# Shaping a minibinder against a Bacillus regulatory protein

The target is a regulatory protein from Bacillus, or possibly one domain of it. Its binding site spans β-strands, a neighbouring helix and nearby loops, mixing hydrophobic side chains with polar and charged ones. All structures and outcomes here are model predictions, so experiments might tell a different story.

Target sequence: MSFSHFEKQKAKLFSGVSTVTSNQNEATEKGKIPSMWSLYRERFPHKERQDMKRDTIALYSDYESEEYGAYTFSIGTFADQHEKAANVISLPASEYAVFVSRRGRIEEVVFETWQEIWTWAEKNLRTYTGDYEVYGEQAVNPENAQVAIYIAVDRKK

Starting binder, a helical protein of 91 residues: MSELEKKVAEAYKAFLEAMSPEQKKEFVETVKEVAEEGEENPLKFFVDVIAETMVRLAKSDDPSDEALFDMLKPLNFLAIALYYKLRKEAQ

Predicted structure:
């Protein structure tokens, strides 16, 4: 089980590049997510930015119909409060269920972790206010990576 | 015209005016290639074109392409915002 813990977080701003897609579309050859990762690899080569302290974030937001509909997929970073760009995505303060993948090939471990989330016994707690994957120091080697996935939840009923 | 529609139009006009003749040629090719995907919603098509253009510009080391990429960031955000606004209004 990849579930690790619950974690409360303050409201955050996200800056990056976005597209609109769906899980149905991503199951085809016309999926958008692979090309979005190509954009990020080309613009911010990991080697050239090793002294930067920001993790790469893949953000799922604007869910039309939970995991069954369209959503915005974005790649970027959480923004400092000093950043004044009007083109940021706002994430509300929220509690998160944190899932930590097994170590392995990045595409495989991330997909397997999402499969656990979609069948998670407590998935009714999900709020769909914004979910994200964190690509930090443990994800530097794509052949031997571990990725944390943060799922927005509300445990107060 | 709504305020969001005006902002999208202004950002798009600025992008069109900033491109060199060669950049315009590349943009037209991108539009044609994205059109082959068959998206029927005009605004979703516009979103797809902007995102693909940014992907292609990101591969260039040319400073004018980098500047054009940065100009597209607010357009990317505004186009998606408009897409969702109009989808809600159609429902």
């Amino acid at each position: 089980m990849s579930f690790s813990h619950f974690e409360k977080q303050k409201a955050k701003l996200f800056s990056g590049v976005s597209t609109v897609t769906s899980n149905q579309n991503e199951a085809t050859e016309k999926g958008k997510i692979p090309s979005m990762w190509s954009l990020y690899r080309e613009r911010f080569p990991h080697k050239e930015r090793q002294d930067m302290k920001r993790d790469t974030i893949a953000l799922y937001s604007d869910y039309e119909s939970e995991e069954y509909g369209a959503y915005t997929f974005s790649i970027g970073t959480f923004a400092d409060q000093h950043e004044k760009a009007a083109n940021v995505i706002s994430l509300p303060a929220s509690e998160y269920a944190v899932f930590v993948s097994r170590r392995g090939r990045i595409e495989e471990v991330v997909f397997e972790t999402w499969q656990e989330i979609w069948t998670w016994a407590e998935k009714n707690l999900r709020t769909y206010t914004g979910d994200y994957e964190v690509y930090g120091e443990q994800a530097v080697n794509p052949e031997n990576a571990q990725v944390a996935i943060y799922i927005a939840v509300d445990r107060k009923k | 015209m709504s305020e969001l529609e005006k902002k999208v139009a202004e950002a798009y006009k600025a992008f069109l005016e900033a491109m060199s003749p060669e950049q315009k040629k590349e943009f037209v090719e991108t539009v044609k290639e994205v059109a082959e995907e068959g998206e029927e919603n005009p605004l979703k098509f516009f979103v797809d074109v902007i995102a693909e253009t940014m992907v292609r510009l990101a591969k260039s080391d040319d400073p004018s392409d980098e500047a054009l990429f940065d100009m597209l960031k607010p357009l990317n955000f505004l186009a998606i915002a408009l897409y969702y606004k109009l989808r809600k209004e159609a429902q």

Every mutation is in the binder. Each variant is built from the best design so far, called the parent, and compared with it.

## Helices 3 and 4 across the site

What happens with Val47 to Phe in helix 3 and Tyr84 to Phe in helix 4? The starting design has no reliable placement on the target, so neither residue has contacts to assign.

Result: The variant ranks lower and still lacks a reliable placement, leaving no contacts to explain why.

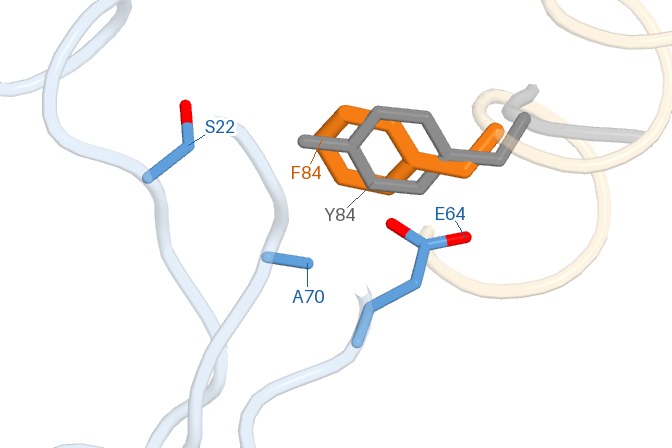
Tyr84 to Phe near target Ser22, Glu64 and Ala70, with the old binder overlaid on the new pose, the old side chain gray, the new one orange and target residues blue. The close-ups each come from a single predicted structure, whose polar contacts are dashed; the text goes by what most predictions agree on, which may be fewer bonds.

Starting from the same design, how do Lys73 to Tyr and Tyr84 to Gln, both in helix 4, fare?

Result: This variant ranks far higher and becomes the parent. Tyr73 hydrogen-bonds to target Ser15 and rests against Gly16, Phe44 and Asn87, while Gln84 meets target Asp62 and hydrogen-bonds to Thr72. An aromatic ring and a polar amide may anchor separate stretches of the helix, though their contributions cannot be separated.

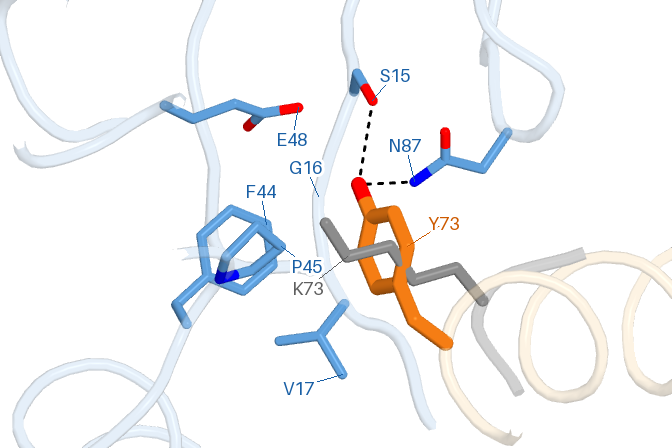
Lys73 to Tyr, with target residues including Ser15, Gly16, Phe44 and Asn87.

What about Asp48 to Glu with Val55 to Lys? In helix 3, Asp48 forms a salt bridge with target Lys32, and Val55 sits against target Ser35 and Leu39.

Result: The pair scores far below the parent, and the binder's position becomes uncertain. Glutamate preserves the negative charge, so a charged lysine beside hydrophobic Leu39 is the likelier problem.

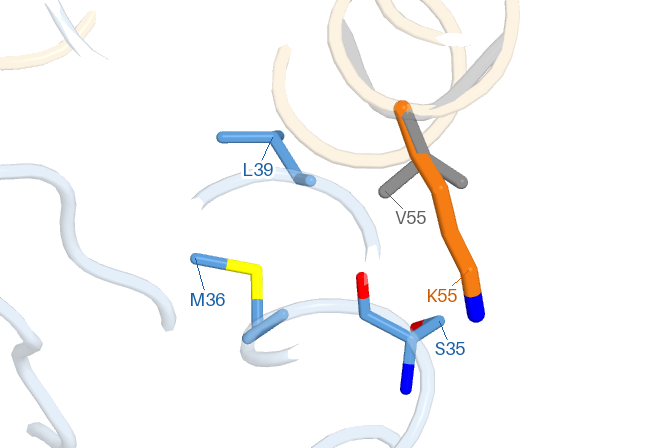
Val55 to Lys, overlaid on the parent's pose beside target Ser35, Met36 and Leu39.

How does the design respond to Asp61 to Glu and Ile80 to Leu? Asp61, in a loop, grazes target Arg43, while Ile80 in helix 4 lies along the target strand at Ser18, Thr19 and Val20.

Result: It is predicted to bind worse. Glu61 makes no lasting contact, Leu80 leans on target Thr72 instead, and binder Tyr73 loses its hydrogen bond to Ser15. Leucine's different branching may shift how the helix sits.

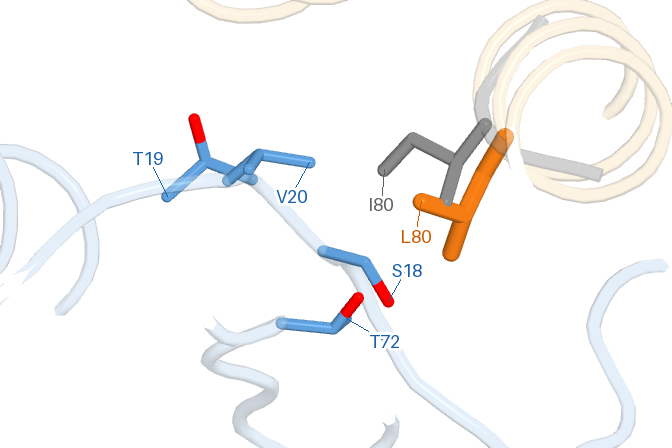
Ile80 to Leu beside target Ser18, Thr19, Val20 and Thr72.

What follows from Ala58 to Trp and Gln84 to Tyr? Ala58 in helix 3 touches target Leu39 and Arg43, and Gln84 engages target Asp62 and Thr72.

Result: The variant ranks far lower, with no dependable docking. Tryptophan may crowd the target helix, tyrosine may fit poorly where glutamine hydrogen-bonds, or both.

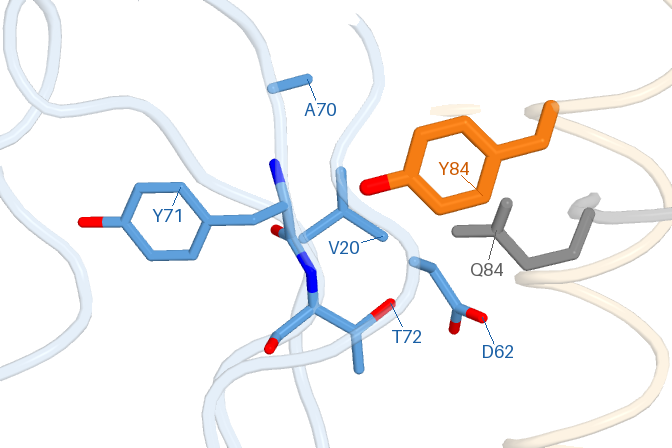
Gln84 to Tyr among target Val20, Asp62, Ala70, Tyr71 and Thr72.

## Along the target strand and its surroundings

Where do Lys44 to Ile and Val47 to Ile leave the design? Both are in helix 3, where Lys44 contacts target Val20 close to the positive Lys32, and Val47 only brushes Val20.

Result: The variant scores above the parent, and both mutations carry forward. Ile44 keeps the Val20 contact, and Ile47 lightly touches target Ser18, Thr19 and Val20. Binder Ile80 trades Val20 for Thr72, while binder Ala58 and Tyr73 lose their packing against Leu39 and Asn87, respectively. Relief of repulsion between the lysines is a plausible reason for the gain, although neither mutation is tested alone.

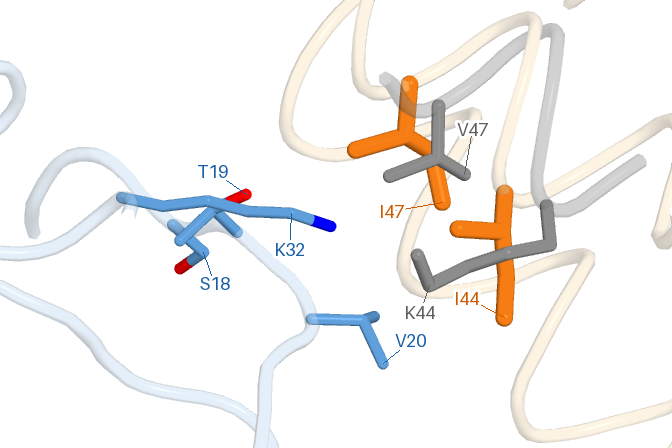
Lys44 to Ile and Val47 to Ile, with target Ser18, Thr19, Val20 and Lys32.

What do Ala58 to Ser and Ile80 to Gln do? Ala58 now rests on target Arg43, and Ile80 on target Ser18, Thr19 and Thr72.

Result: Predicted binding is far worse. Ser58 only skims target Leu39, Glu42 and Arg43. Gln80 contacts Ser18 and Thr19 and even hydrogen-bonds to the Ser18 backbone. Polar groups must shed water to enter an interface, and the new bond may not repay that cost.

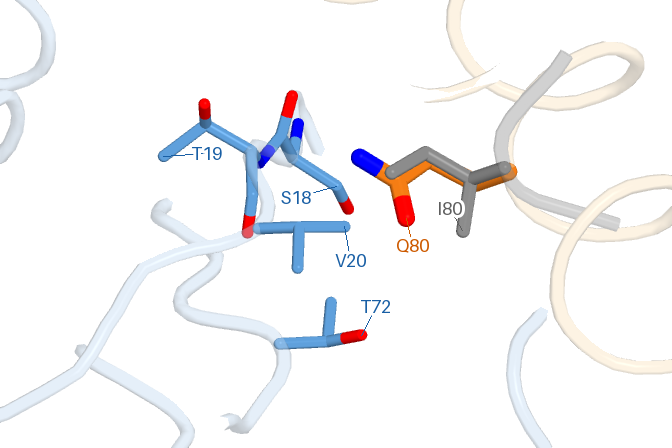
Ile80 to Gln next to target Ser18, Thr19, Val20 and Thr72.

How does Ala58 to Trp fare alongside Lys88 to Asn? The alanine touches target Arg43, while Lys88 in helix 4 forms a salt bridge with target Asp62.

Result: This variant scores far below the parent and cannot be placed with confidence. Both variants containing Trp58 behave this way, which suggests limited room there, but removing the lysine's charge could also matter.

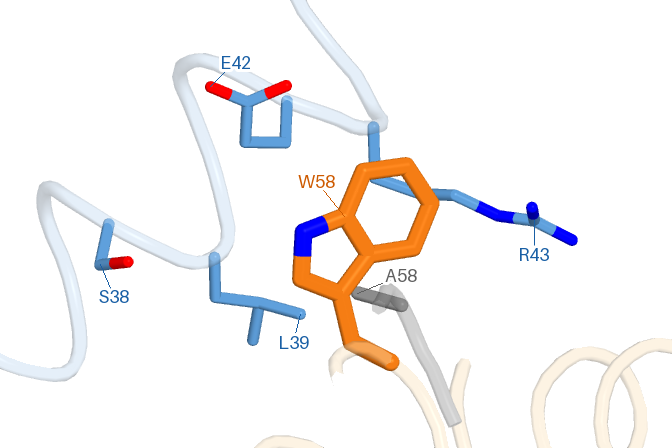
Ala58 to Trp beside target Ser38, Leu39, Glu42 and Arg43.

What is the effect of Pro74 to His with Asn76 to Thr? In helix 4, Pro74 grazes target Asn87, and Asn76 hydrogen-bonds to the backbone of target Ser18.

Result: The design ranks far lower and has no settled binding position. Threonine may be too short to reach the strand backbone, and replacing proline may alter the helix's local shape.

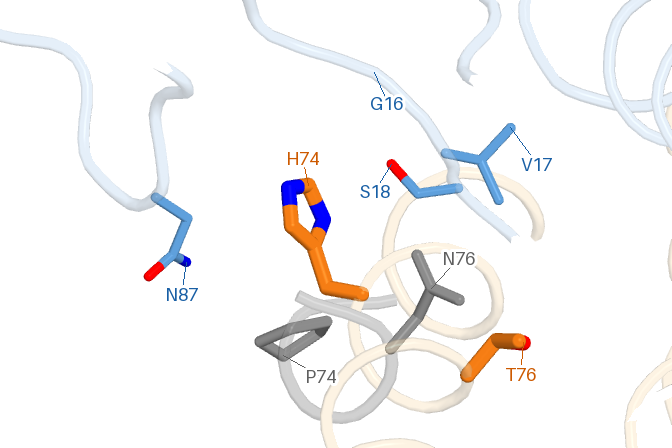
Pro74 to His and Asn76 to Thr, overlaid on the parent's pose near target Gly16, Val17, Ser18 and Asn87.

And Phe77 to Gly with Ile80 to Val? Phe77 in helix 4 lies against target Asn87 and Val88, and Ile80 against target Ser18, Thr19 and Thr72.

Result: The variant is predicted to bind better and becomes the parent. Gly77 hardly reaches Asn87, Val80 rests on Ser18, and binder Ile44 loses its Val20 contact. Binder Tyr73, however, gains packing against target Ala86 and Asn87, plus a hydrogen bond from its backbone to Asn87. Together, the smaller residues may let this stretch of helix settle closer to the target loop.

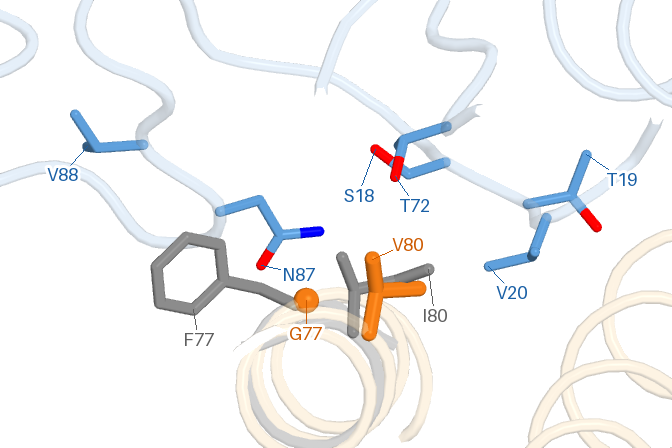
Phe77 to Gly and Ile80 to Val, with target Ser18, Thr19, Val20, Thr72, Asn87 and Val88.

## Around target Leu39, Arg43 and Phe44

What comes of Met54 to Arg and Glu66 to Trp? Met54 in helix 3 contacts target Leu39, and Glu66 in helix 4 forms a salt bridge with target Arg43.

Result: The pair ranks far lower. Arg54 only brushes target Val17 and Leu39, and Trp66 lies against Arg43 without pairing with its charge. Binder Val55 also loses contact with Ser35, and binder Tyr73 with Phe44. Disturbed hydrophobic packing and the missing salt bridge probably both contribute.

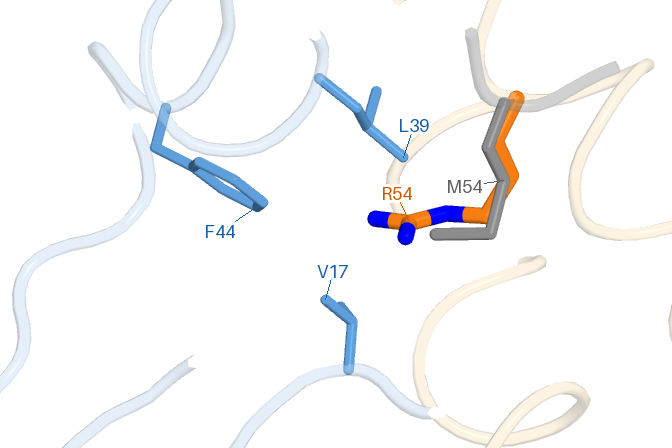
Met54 to Arg near target Val17, Leu39 and Phe44.

How do Asp48 to Glu and Tyr73 to Phe compare with the parent? Asp48 pairs with target Lys32. Tyr73 hydrogen-bonds to target Ser15, the Gly16 backbone and Asn87, and nestles among Gly16, Val17, Phe44, Ala86 and Asn87.

Result: The variant ranks about level, so the parent stays. Glu48 keeps the salt bridge. Phe73 loses the bonds to Ser15 and Gly16 but retains Phe44, Ala86 and Asn87, including its backbone hydrogen bond. The ring may matter more than the hydroxyl, though shifts elsewhere, including a new salt bridge from binder Glu37 to Lys32, could mask a cost.

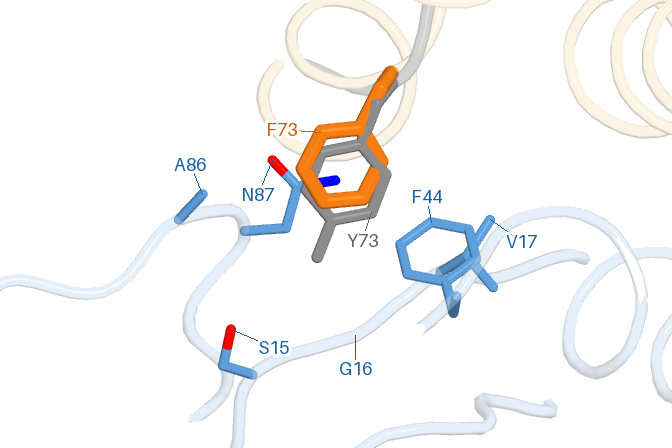
Tyr73 to Phe among target Ser15, Gly16, Val17, Phe44, Ala86 and Asn87.

What if Met54 to Arg comes with Lys59 to Met? Met54 sits on target Leu39, while Lys59, further along helix 3, just reaches target Glu42.

Result: This combination scores below the parent. Arg54 again only skims Val17 and Leu39, and Met59 finds no steady partner. Binder Phe69 and Tyr73 both lose contact with target Phe44, and binder Val55 with Ser35. Similar losses in both Arg54 variants suggest that this hydrophobic patch accommodates a charge poorly.

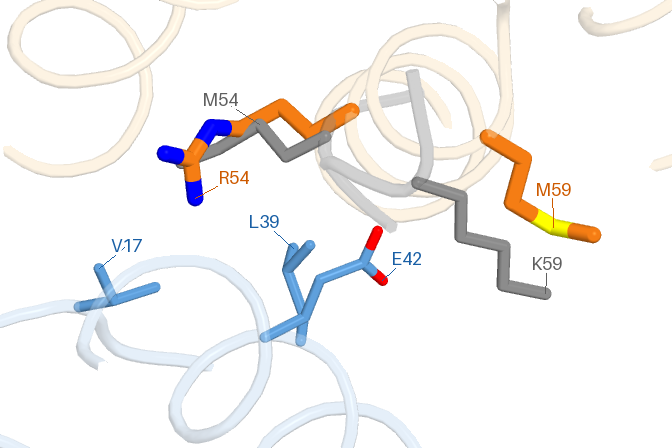
Met54 to Arg and Lys59 to Met, with target Val17, Leu39 and Glu42.

Where does Phe69 to Asp with Tyr83 to Leu rank? In helix 4, Phe69 covers target Leu39, Arg43 and Phe44, and Tyr83 rests against target Val20.

Result: It ranks far lower. Asp69 forms a salt bridge with Arg43 but lacks the ring's packing, Leu83 makes only glancing contact with Val20 and Thr72, and binder Tyr73 loses its hold on Gly16. The charge pair apparently cannot make up for the lost aromatic surfaces.

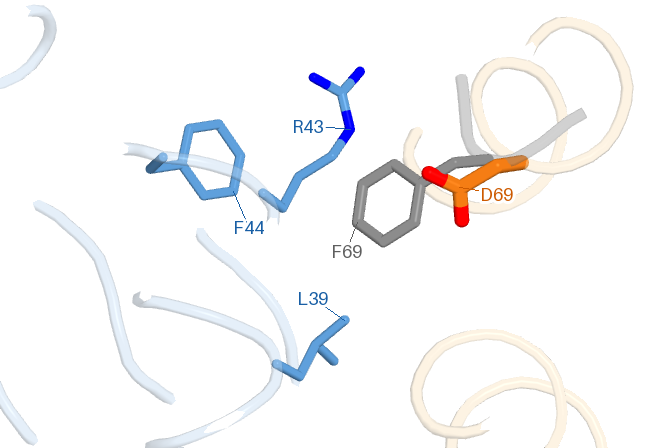
Phe69 to Asp beside target Leu39, Arg43 and Phe44.

What happens with Phe69 to Glu and Tyr73 to Asn? Both rings touch target Phe44, with Phe69 extending to Leu39 and Arg43, and Tyr73 spanning the target strand at Ser15 and the loop at Asn87.

Result: The variant is predicted to bind far worse, with no trustworthy placement. Replacing both rings with polar side chains probably strips away much of the interface's hydrophobic centre.

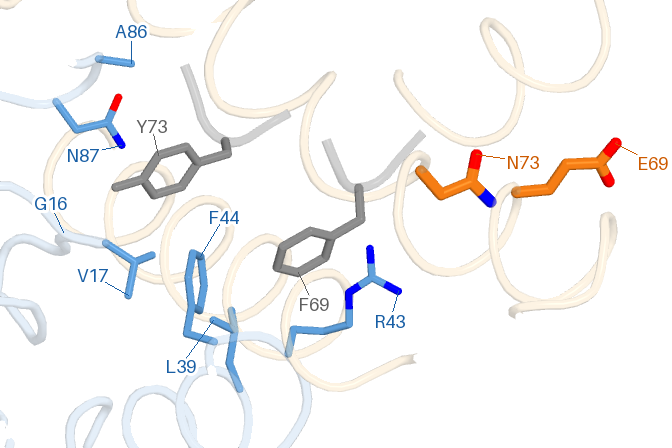
Phe69 to Glu and Tyr73 to Asn, overlaid on the parent's pose near target residues including Leu39, Arg43, Phe44 and Asn87.

## The whole interface

The best design carries Lys44 to Ile, Val47 to Ile, Lys73 to Tyr, Phe77 to Gly, Ile80 to Val and Tyr84 to Gln. It ranks far higher than the start, and its interface is predicted with confidence.

Final sequence: MSELEKKVAEAYKAFLEAMSPEQKKEFVETVKEVAEEGEENPLIFFIDVIAETMVRLAKSDDPSDEALFDMLYPLNGLAVALYQKLRKEAQ

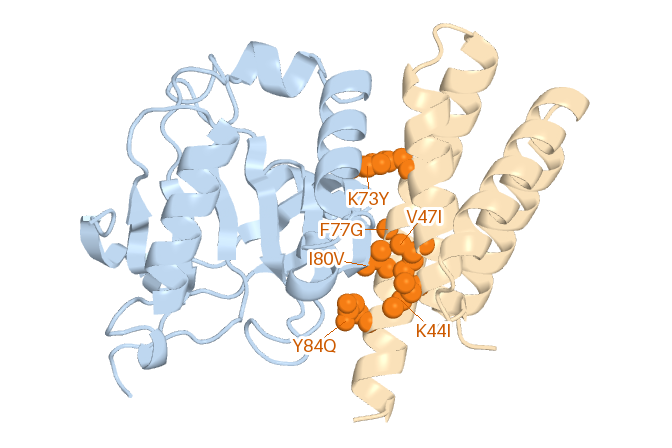
The final complex, with the target pale blue, the binder pale orange and side chains that differ from the start as orange spheres.

The predictions favor a hydrophobic centre, with binder Met54 and Phe69 against target Leu39, Val55 against the same target helix, and an aromatic ring at binder position 73 between target Phe44 and Asn87. Along the target strands, they favor binder Asn76 bonding to the Ser18 backbone, Tyr83 covering Val20 and Gln84 bonding to Thr72. The compact binder pair Gly77 and Val80 is preferred, as are isoleucines at 44 and 47. Complementary charges surround these contacts: binder Asp48, Glu66 and Lys88 meet target Lys32, Arg43 and Asp62, respectively.

Because the mutations come in pairs, advice about any single position remains an inference. With that caution, the predictions favor avoiding positive charge at binder positions 44, 54 and 55, a bulky residue at 58, leucine or glutamine at 80, and smaller polar or acidic replacements for the rings at 69 and 73.